Designing a minibinder against the small subunit of nitrite reductase

This site on the small subunit of nitrite reductase (NADH) from Halobacteria poses a mixed chemical problem. Aromatic rings, prolines and glycines lie beside acidic side chains and lysines, so a binder has to cover nonpolar surface while accommodating charges that are costly to remove from water.

The target sequence is: MADQTNRGAGVSRVVGSTDEISKGEPLVVDVDDEEIAVFYEDGEYFAVNNVCPHQGGPLGEGKVEDKCVYCPWHGWGFDIESGDHPHSDHSVETYSVTVEGDEIRVER

The starting binder, 76 residues long, is: SNFDFEIYLHLFERKGKLRYVLAIEEVDKNGNEYHVVIVAKTPEEVLEKLRAEEKLPPEVIEEIAEEVAKELAKLQ

Co-folded model of the target and the binder:
């Protein structure tokens, strides 16, 4: 008799390798039809939804400084660890990132 | 202005760090859109980084810099 286990949330996807990303140069990937911006900053990895909640600008094309990303359209800044925009109620969704060897994995 | 651009200039503060944020949208004569974001600690640094920007032609940069300088003066 086959044993069925429900394994849902927590499944990670390989989205790239560590040599595809560097400080201040995010990697934009498609995970289950959503664009996600992945950041490498001073030994840490972070991931946020690529869509700026202000008017939809591409956060992964933005400026990264001091663990904030600034949207290229209007310069809205978001903390890449928490997803918060400190001057409003807006935020971006964040995702867990793990690295195994040289593989970058993102969990939705 | 001979060029098609918009600027957005504001102050941004997080964890006690205050920054000037300048976002630029420029459309060249062929209709290509360029987006530039500059983050700086002082008004002088905004202009310094803007004039070092390599995505846009120097003549475009100088015209943007004139407008940015006027907007920076209003914030001070």
């Amino acid at each position: 008799m086959a044993d069925q286990t429900n394994r849902g949330a927590g499944v990670s996807r390989v989205v790239g390798s560590t040599d595809e990303i560097s400080k201040g140069e995010p990697l934009v990937v498609d995970v289950d039809d959503e664009e996600i911006a992945v950041f490498y900053e001073d030994g840490e990895y972070f991931a946020v939804n690529n869509v700026c909640p202000h008017q939809g600008g591409p956060l992964g094309e933005g400026k990264v400084e001091d663990k904030c990303v600034y949207c290229p359209w209007h310069g809205w800044g978001f903390d890449i660890e928490s997803g918060d925009h400190p001057h409003s109620d807006h935020s971006v969704e964040t995702y867990s990132v793990t690295v195994e060897g040289d593989e970058i994995r993102v969990e939705r | 202005s001979n060029f098609d651009f918009e600027i957005y200039l504001h102050l941004f503060e997080r964890k006690g760090k205050l920054r000037y944020v300048l976002a630029i949208e420029e459309v060249d004569k062929n209709g290509n859109e360029y987006h530039v974001v500059i983050v700086a600690k002082t008004p002088e640094e905004v202009l310094e980084k803007l004039r070092a920007e390599e995505k846009l032609p120097p003549e475009v940069i100088e015209e943007i810099a004139e407008e940015v300088a006027k907007e920076l003066a209003k914030l001070q």

Every structure and every effect on binding described here is computed, not measured. The binder meets the target with three strands. Each variant is made from, and compared with, the best design so far, which I call the reference.

1. The binder bearing E26Y is predicted to engage the target about as tightly as the starting reference does. Neither glutamate nor tyrosine makes a lasting target contact from this position on the second strand, so the ring apparently has nothing to contribute. Glu26 stays.

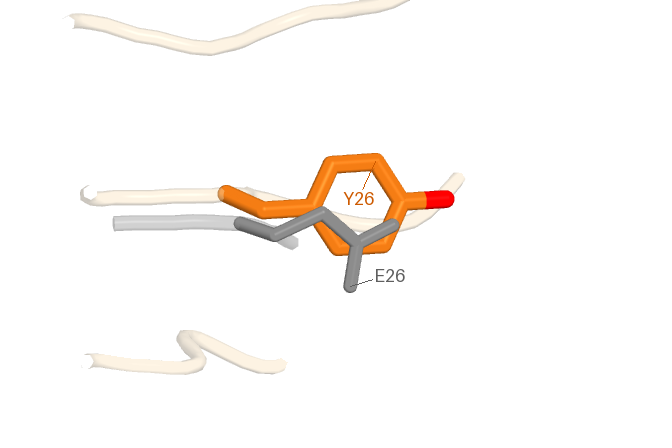
E26Y, with no target residue near enough to draw; close-ups show the old side chain in gray, the new in orange and target residues in blue. Only one of the repeated predictions is pictured each time, with dashes for its possible hydrogen bonds; a bond that most other predictions lack is treated as absent in the text.

2. For the V60A variant, predicted binding persists essentially unchanged. The position lies in the binder's second helix, where neither side chain steadily touches the target, and the replacement is not kept.

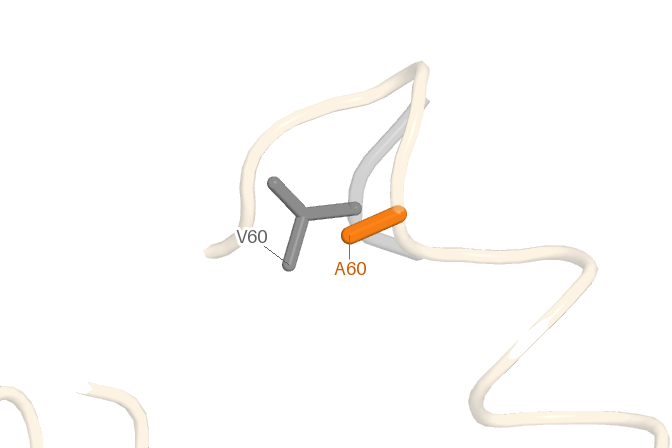
V60A, with no target residue close enough to show.

3. The variant with F12M and V37I is computed to bind better than the reference. On the first strand, Met12 keeps the phenylalanine's contacts with target Tyr70, Gly77 and Pro86 but gives up Cys68 and His87. On the third, Ile37 adds target Gly62 and Tyr70 to the valine's Lys63 and Pro72. Binder Arg14 also gains a hydrogen bond to the backbone of target Lys67, and binder Lys17 a salt bridge to target Asp66. Isoleucine's extra carbon plausibly fills space, but I cannot apportion the credit. Both replacements go into the new reference.

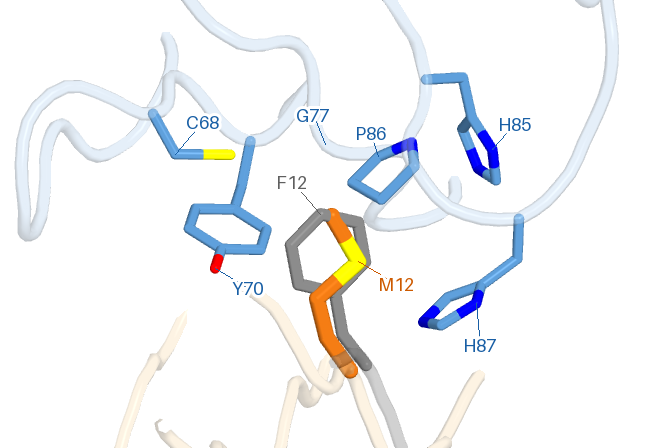
F12M beside target Cys68, Tyr70, Gly77, Pro86 and His87.

4. The way I read the prediction, A23Q is a large loss for binding. Ala23, on the second strand, rests against target His74, whereas the glutamine variant has no reliably modelled complex. I suspect there is room for a methyl group and little more. The reference stands.

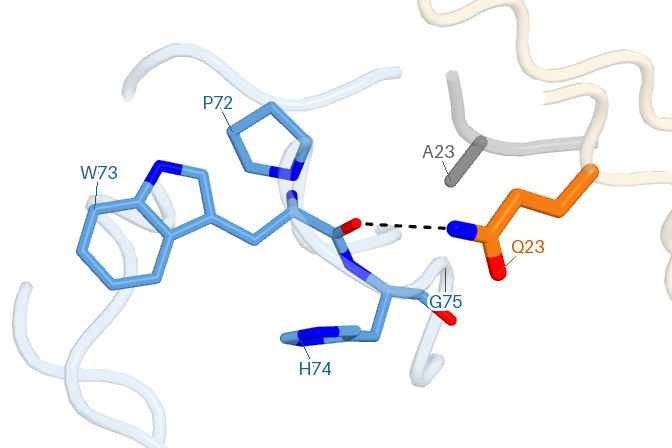
A23Q beside target Pro72, Trp73, His74 and Gly75.

5. The binder bearing H35F and V39Q is predicted to engage the target far less tightly than the reference does. On the third strand, His35 lies against target Pro72 and Trp73, and Val39 against target Lys63, Glu65 and Tyr70. The variant cannot be placed with confidence and is dropped. Either losing histidine's polar nitrogens or exchanging compact valine for a longer amide could be responsible.

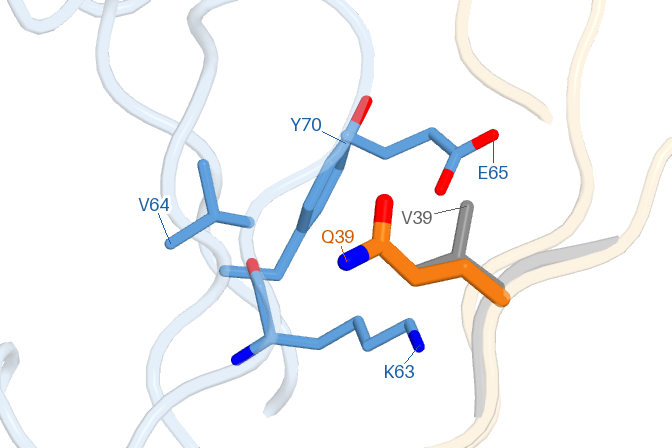
V39Q laid onto the earlier design's pose, near target Lys63, Glu65 and Tyr70.

6. For the I37Q variant, binding is expected to deteriorate sharply. Ile37 covers target Gly62, Lys63, Tyr70 and Pro72, and with glutamine no dependable arrangement emerges. An amide probably sheds water here without finding adequate hydrogen bonds in return, so isoleucine stays.

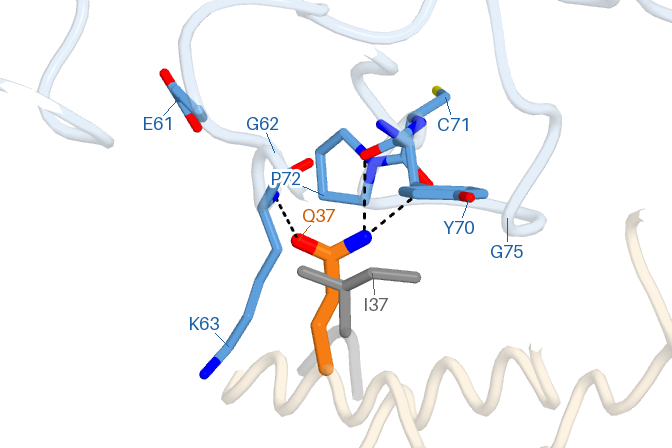
I37Q among target Gly62, Lys63, Tyr70 and Pro72.

7. Set against the reference, the variant with M12R and K17Y is computed to bind far worse. Its placement is uncertain, but arginine would bring charge to methionine's patch on target Tyr70, Gly77 and Pro86, and tyrosine cannot reproduce the salt bridge from second-strand Lys17 to target Asp66. Either could hurt, and neither is kept.

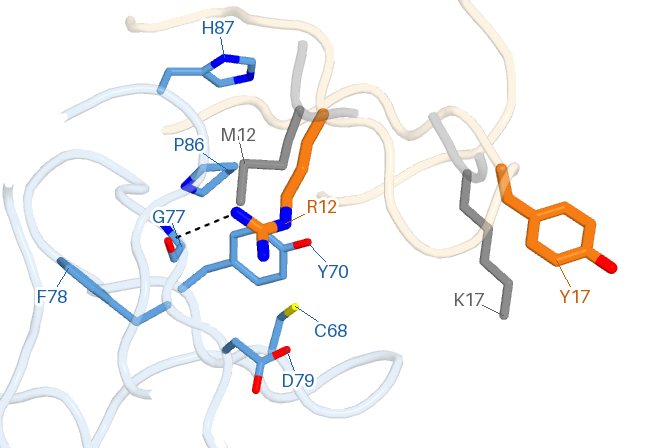
M12R and K17Y, with target Tyr70, Gly77, Asp79 and Pro86.

8. As I see it, Y8T with R14Q is a non-event for predicted binding. Both sit on the first strand. Thr8 touches target His74 as tyrosine did. Gln14 stays against target Cys68 and Pro86 but loses arginine's salt bridge to Asp79 and its hydrogen bonds to the Asp66 and Lys67 backbone. Binder His10 and Met12 let go of target Gly75 and Pro86, respectively. Binder Lys15 may compensate by reaching target Cys68 and the Asp66 backbone. The reference is unchanged.

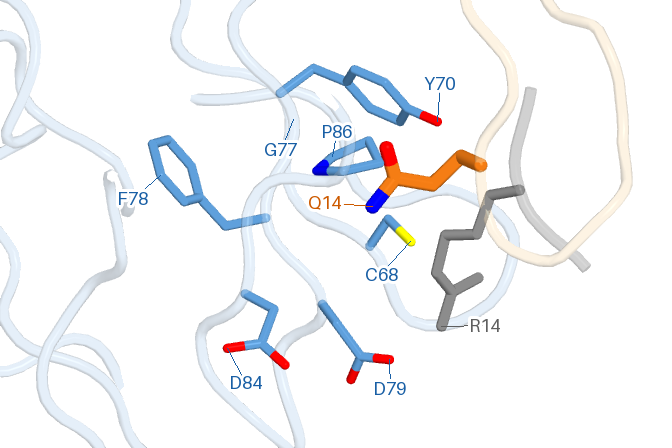
R14Q near target Cys68, Asp79 and Pro86.

9. The binder bearing R14A and I37E is predicted to engage the target less tightly than the reference does. Ala14 loses arginine's polar bonds and only grazes target Cys68 and Tyr70. Glu37 keeps target Lys63 and Tyr70, hydrogen bonding to the lysine's backbone, but leaves Gly62 and Pro72. Binder Met12 picks up target His85, and binder Lys15 finds target Lys67 and a salt bridge to Glu81. These gains apparently fall short, and the pair is discarded.

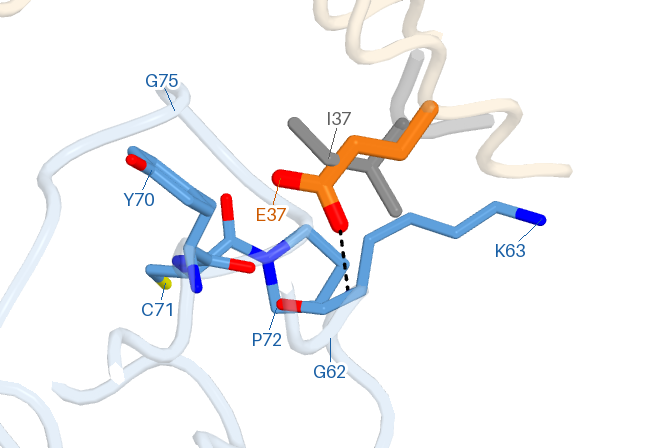
I37E beside target Gly62, Lys63, Tyr70 and Pro72.

10. For the I37D variant, modelled binding deteriorates severely. No convincing complex remains, plausibly because a short carboxylate is a poor substitute for hydrocarbon against target Tyr70 and Pro72. Ile37 is retained.

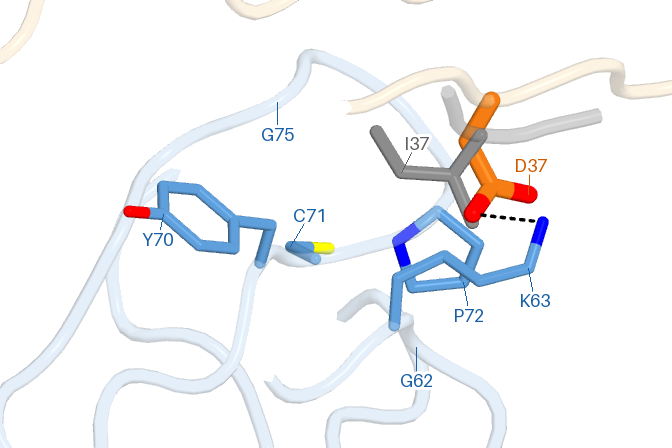
I37D near target Gly62, Lys63, Tyr70 and Pro72.

11. The A23G variant is computed to bind far worse than the reference. Removing the methyl group ends the contact with target His74. Binder Ile37 also loses target Gly62 and Tyr70, and binder Val39 loses target Lys63. Glycine may loosen the strand or change how the sheet sits, and alanine stays.

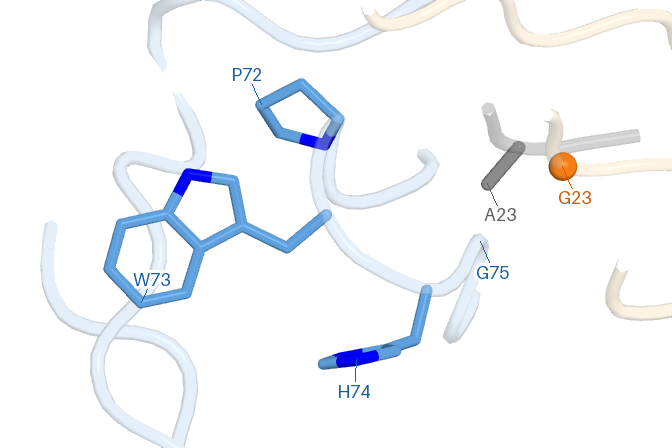
A23G opposite target Pro72 through Gly75.

12. To my eye, K15S with A23L is a large predicted loss for binding. Serine cannot make the salt bridge from the binder's loop residue Lys15 to target Asp79, and leucine may crowd target His74. The glutamine result makes me suspect position 23, but the replacements are not separated and there is no trustworthy structure to inspect. Both are dropped.

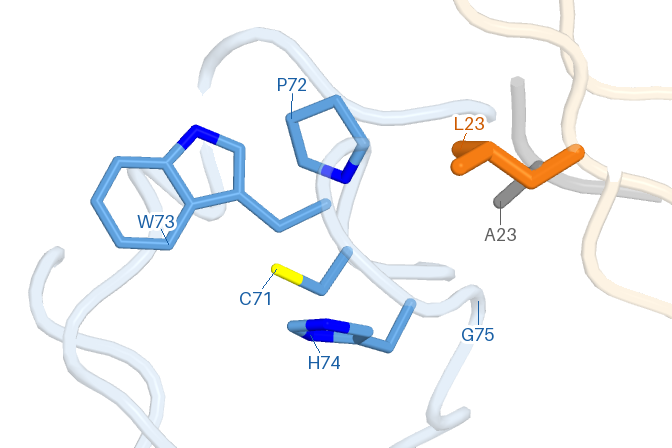
A23L beside target Cys71 through Gly75.

13. The binder bearing I37D and V39R is expected to engage the target far less tightly than the reference does. Two nonpolar neighbours of target Tyr70 become charged, and the binding geometry is unresolved. Since I37D alone is so damaging, this says little about Arg39. The reference holds.

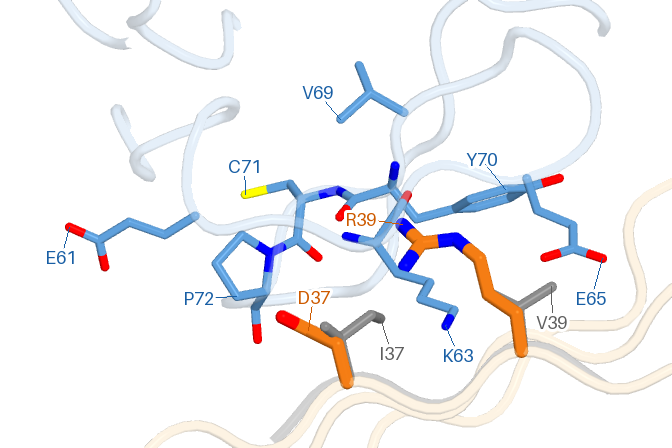
I37D and V39R laid onto the earlier design's pose, near target Lys63, Glu65, Tyr70 and Pro72.

14. For the variant with M12K and A23F, predicted binding deteriorates greatly. Lysine would put charge where methionine meets target Tyr70 and Pro86, and phenylalanine a ring where a methyl meets target His74. Without a credible complex both explanations remain inferences, and neither replacement survives.

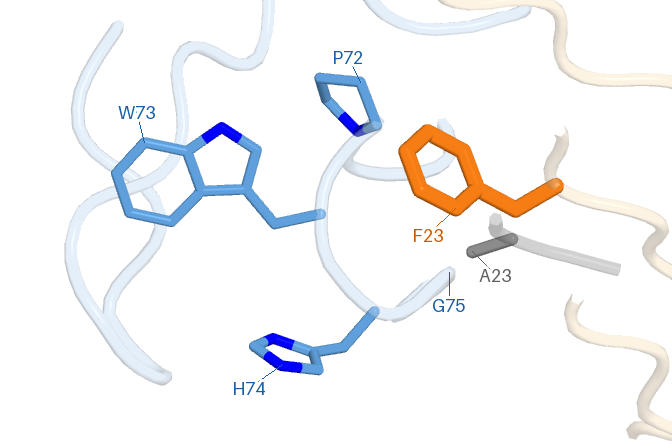
A23F near target Pro72, Trp73, His74 and Gly75.

15. Compared with the reference, the M12I variant has roughly equivalent computed binding. Ile12 retains target Tyr70 but not Gly77 or Pro86. Binder His10 moves its hydrogen bond from the backbone of target Gly75 to that of His74, and the backbone of binder Glu13 loses its bond to target His87. Perhaps nonpolar cover for the tyrosine is what matters most here. Met12 remains.

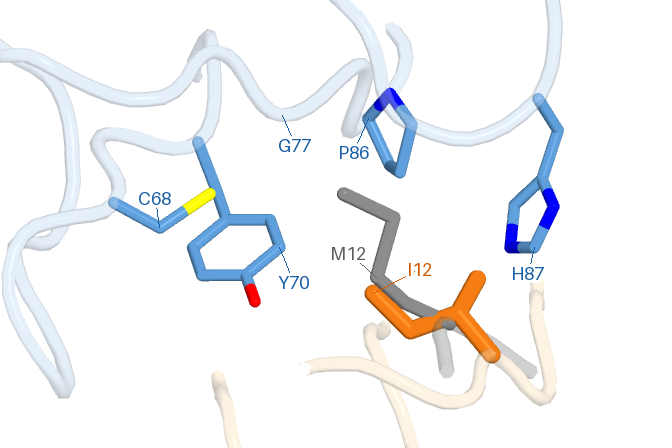
M12I with target Tyr70, Gly77, Pro86 and His87.

16. The way I see it, V21F with I37D is a heavy loss for predicted binding. Val21, on the second strand, lies against target Tyr70 and Gly75, where a phenyl ring might not fit. However, the variant has no well-defined placement, and I37D could explain the result by itself. Neither is carried forward.

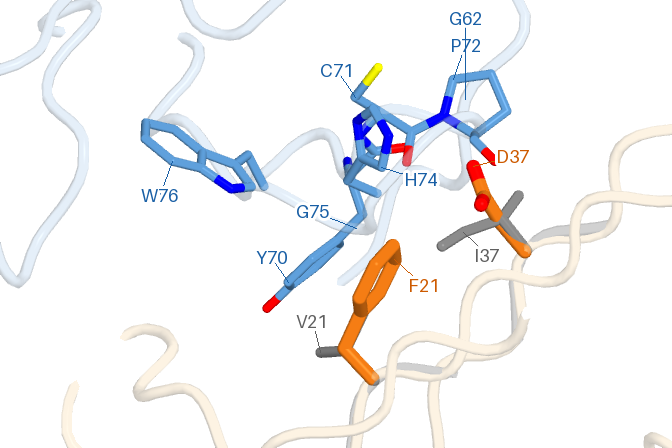
I37D and V21F laid onto the earlier design's pose, near target Tyr70, Pro72 and Gly75.

17. The binder bearing A23H is predicted to engage the target much less tightly than the reference does. Alanine's contact with target His74 gives way to an uncertain complex, as it does with glutamine. This again suggests too little space, and the replacement is set aside.

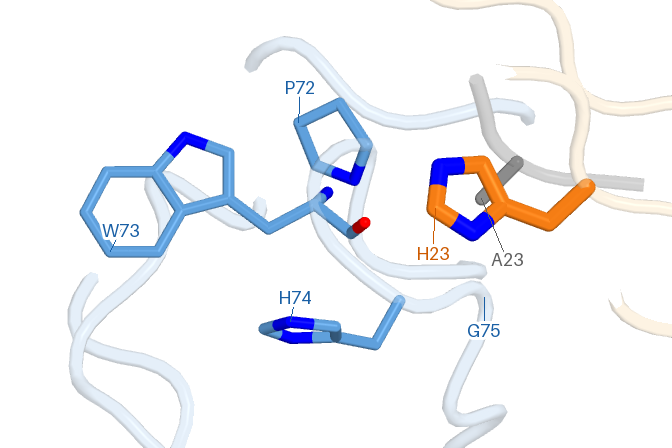
A23H facing target Pro72 through Gly75.

18. For the I37Y variant, computed binding falls steeply. Tyrosine offers ample nonpolar surface, yet no reliable fit is found. Its long, rigid ring probably cannot occupy isoleucine's space among target Gly62, Lys63, Tyr70 and Pro72. The reference keeps Ile37.

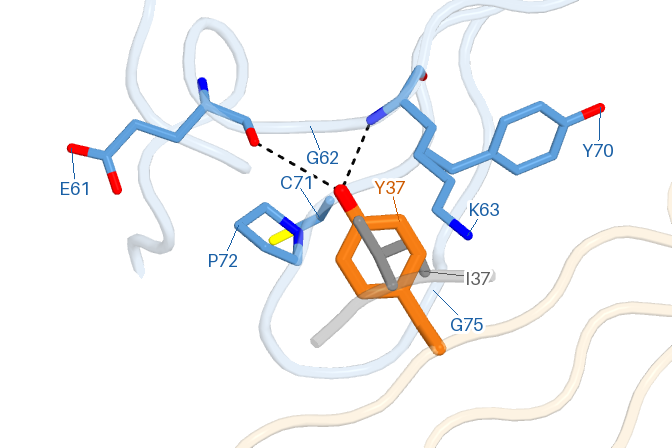
I37Y among target Gly62, Lys63, Tyr70 and Pro72.

19. The R14H variant is computed to bind far better than the reference. His14 exchanges arginine's salt bridge with target Asp79 for a hydrogen bond and still rests against Asp79 and Pro86, while giving up target Cys68 and the Asp66 and Lys67 backbone. The contacts alone do not explain the gain, though a compact ring may cost less to immobilize and desolvate. This variant becomes the reference.

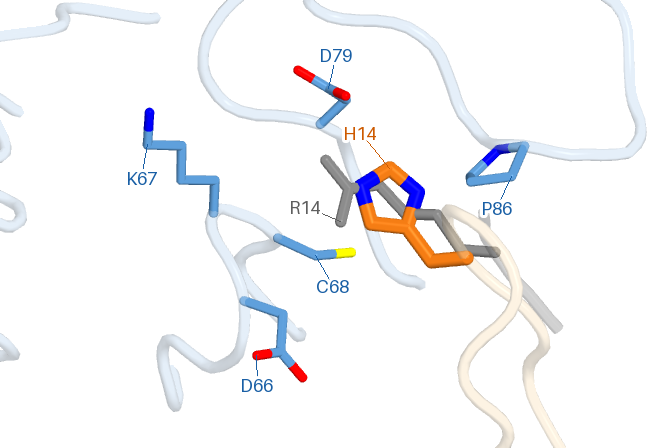
R14H with target Asp66, Lys67, Cys68, Asp79 and Pro86.

The best design carries F12M, R14H and V37I. It has a confidently modelled interface and is predicted to bind far better than the starting binder.

Its sequence is: SNFDFEIYLHLMEHKGKLRYVLAIEEVDKNGNEYHVIIVAKTPEEVLEKLRAEEKLPPEVIEEIAEEVAKELAKLQ

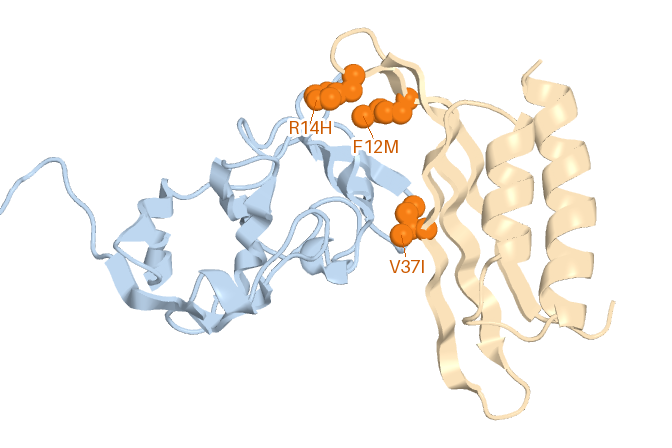
The final complex, with the target pale blue, the binder pale orange and side chains that differ from the start as orange spheres.

The predictions favor a sheet that lays modestly sized nonpolar side chains over target Tyr70 and Pro72, here binder Met12, Val21, Ile37 and Val39. Position 12 also accepts isoleucine, while positive charge there appears only in double replacements that fare poorly. Binder position 23, against target His74, favors alanine over both glycine and every larger residue tried.

Around that center, the favored design offers polar partners. Histidine at binder position 14 is preferred to arginine beside target Asp79 and Pro86. Binder Lys15 pairs with target Asp79, and binder Lys17 and Arg19 with target Asp66, although none of these salt bridges is tested alone. The clearest things to avoid are added bulk or glycine at position 23, and an amide, acid or large ring at position 37.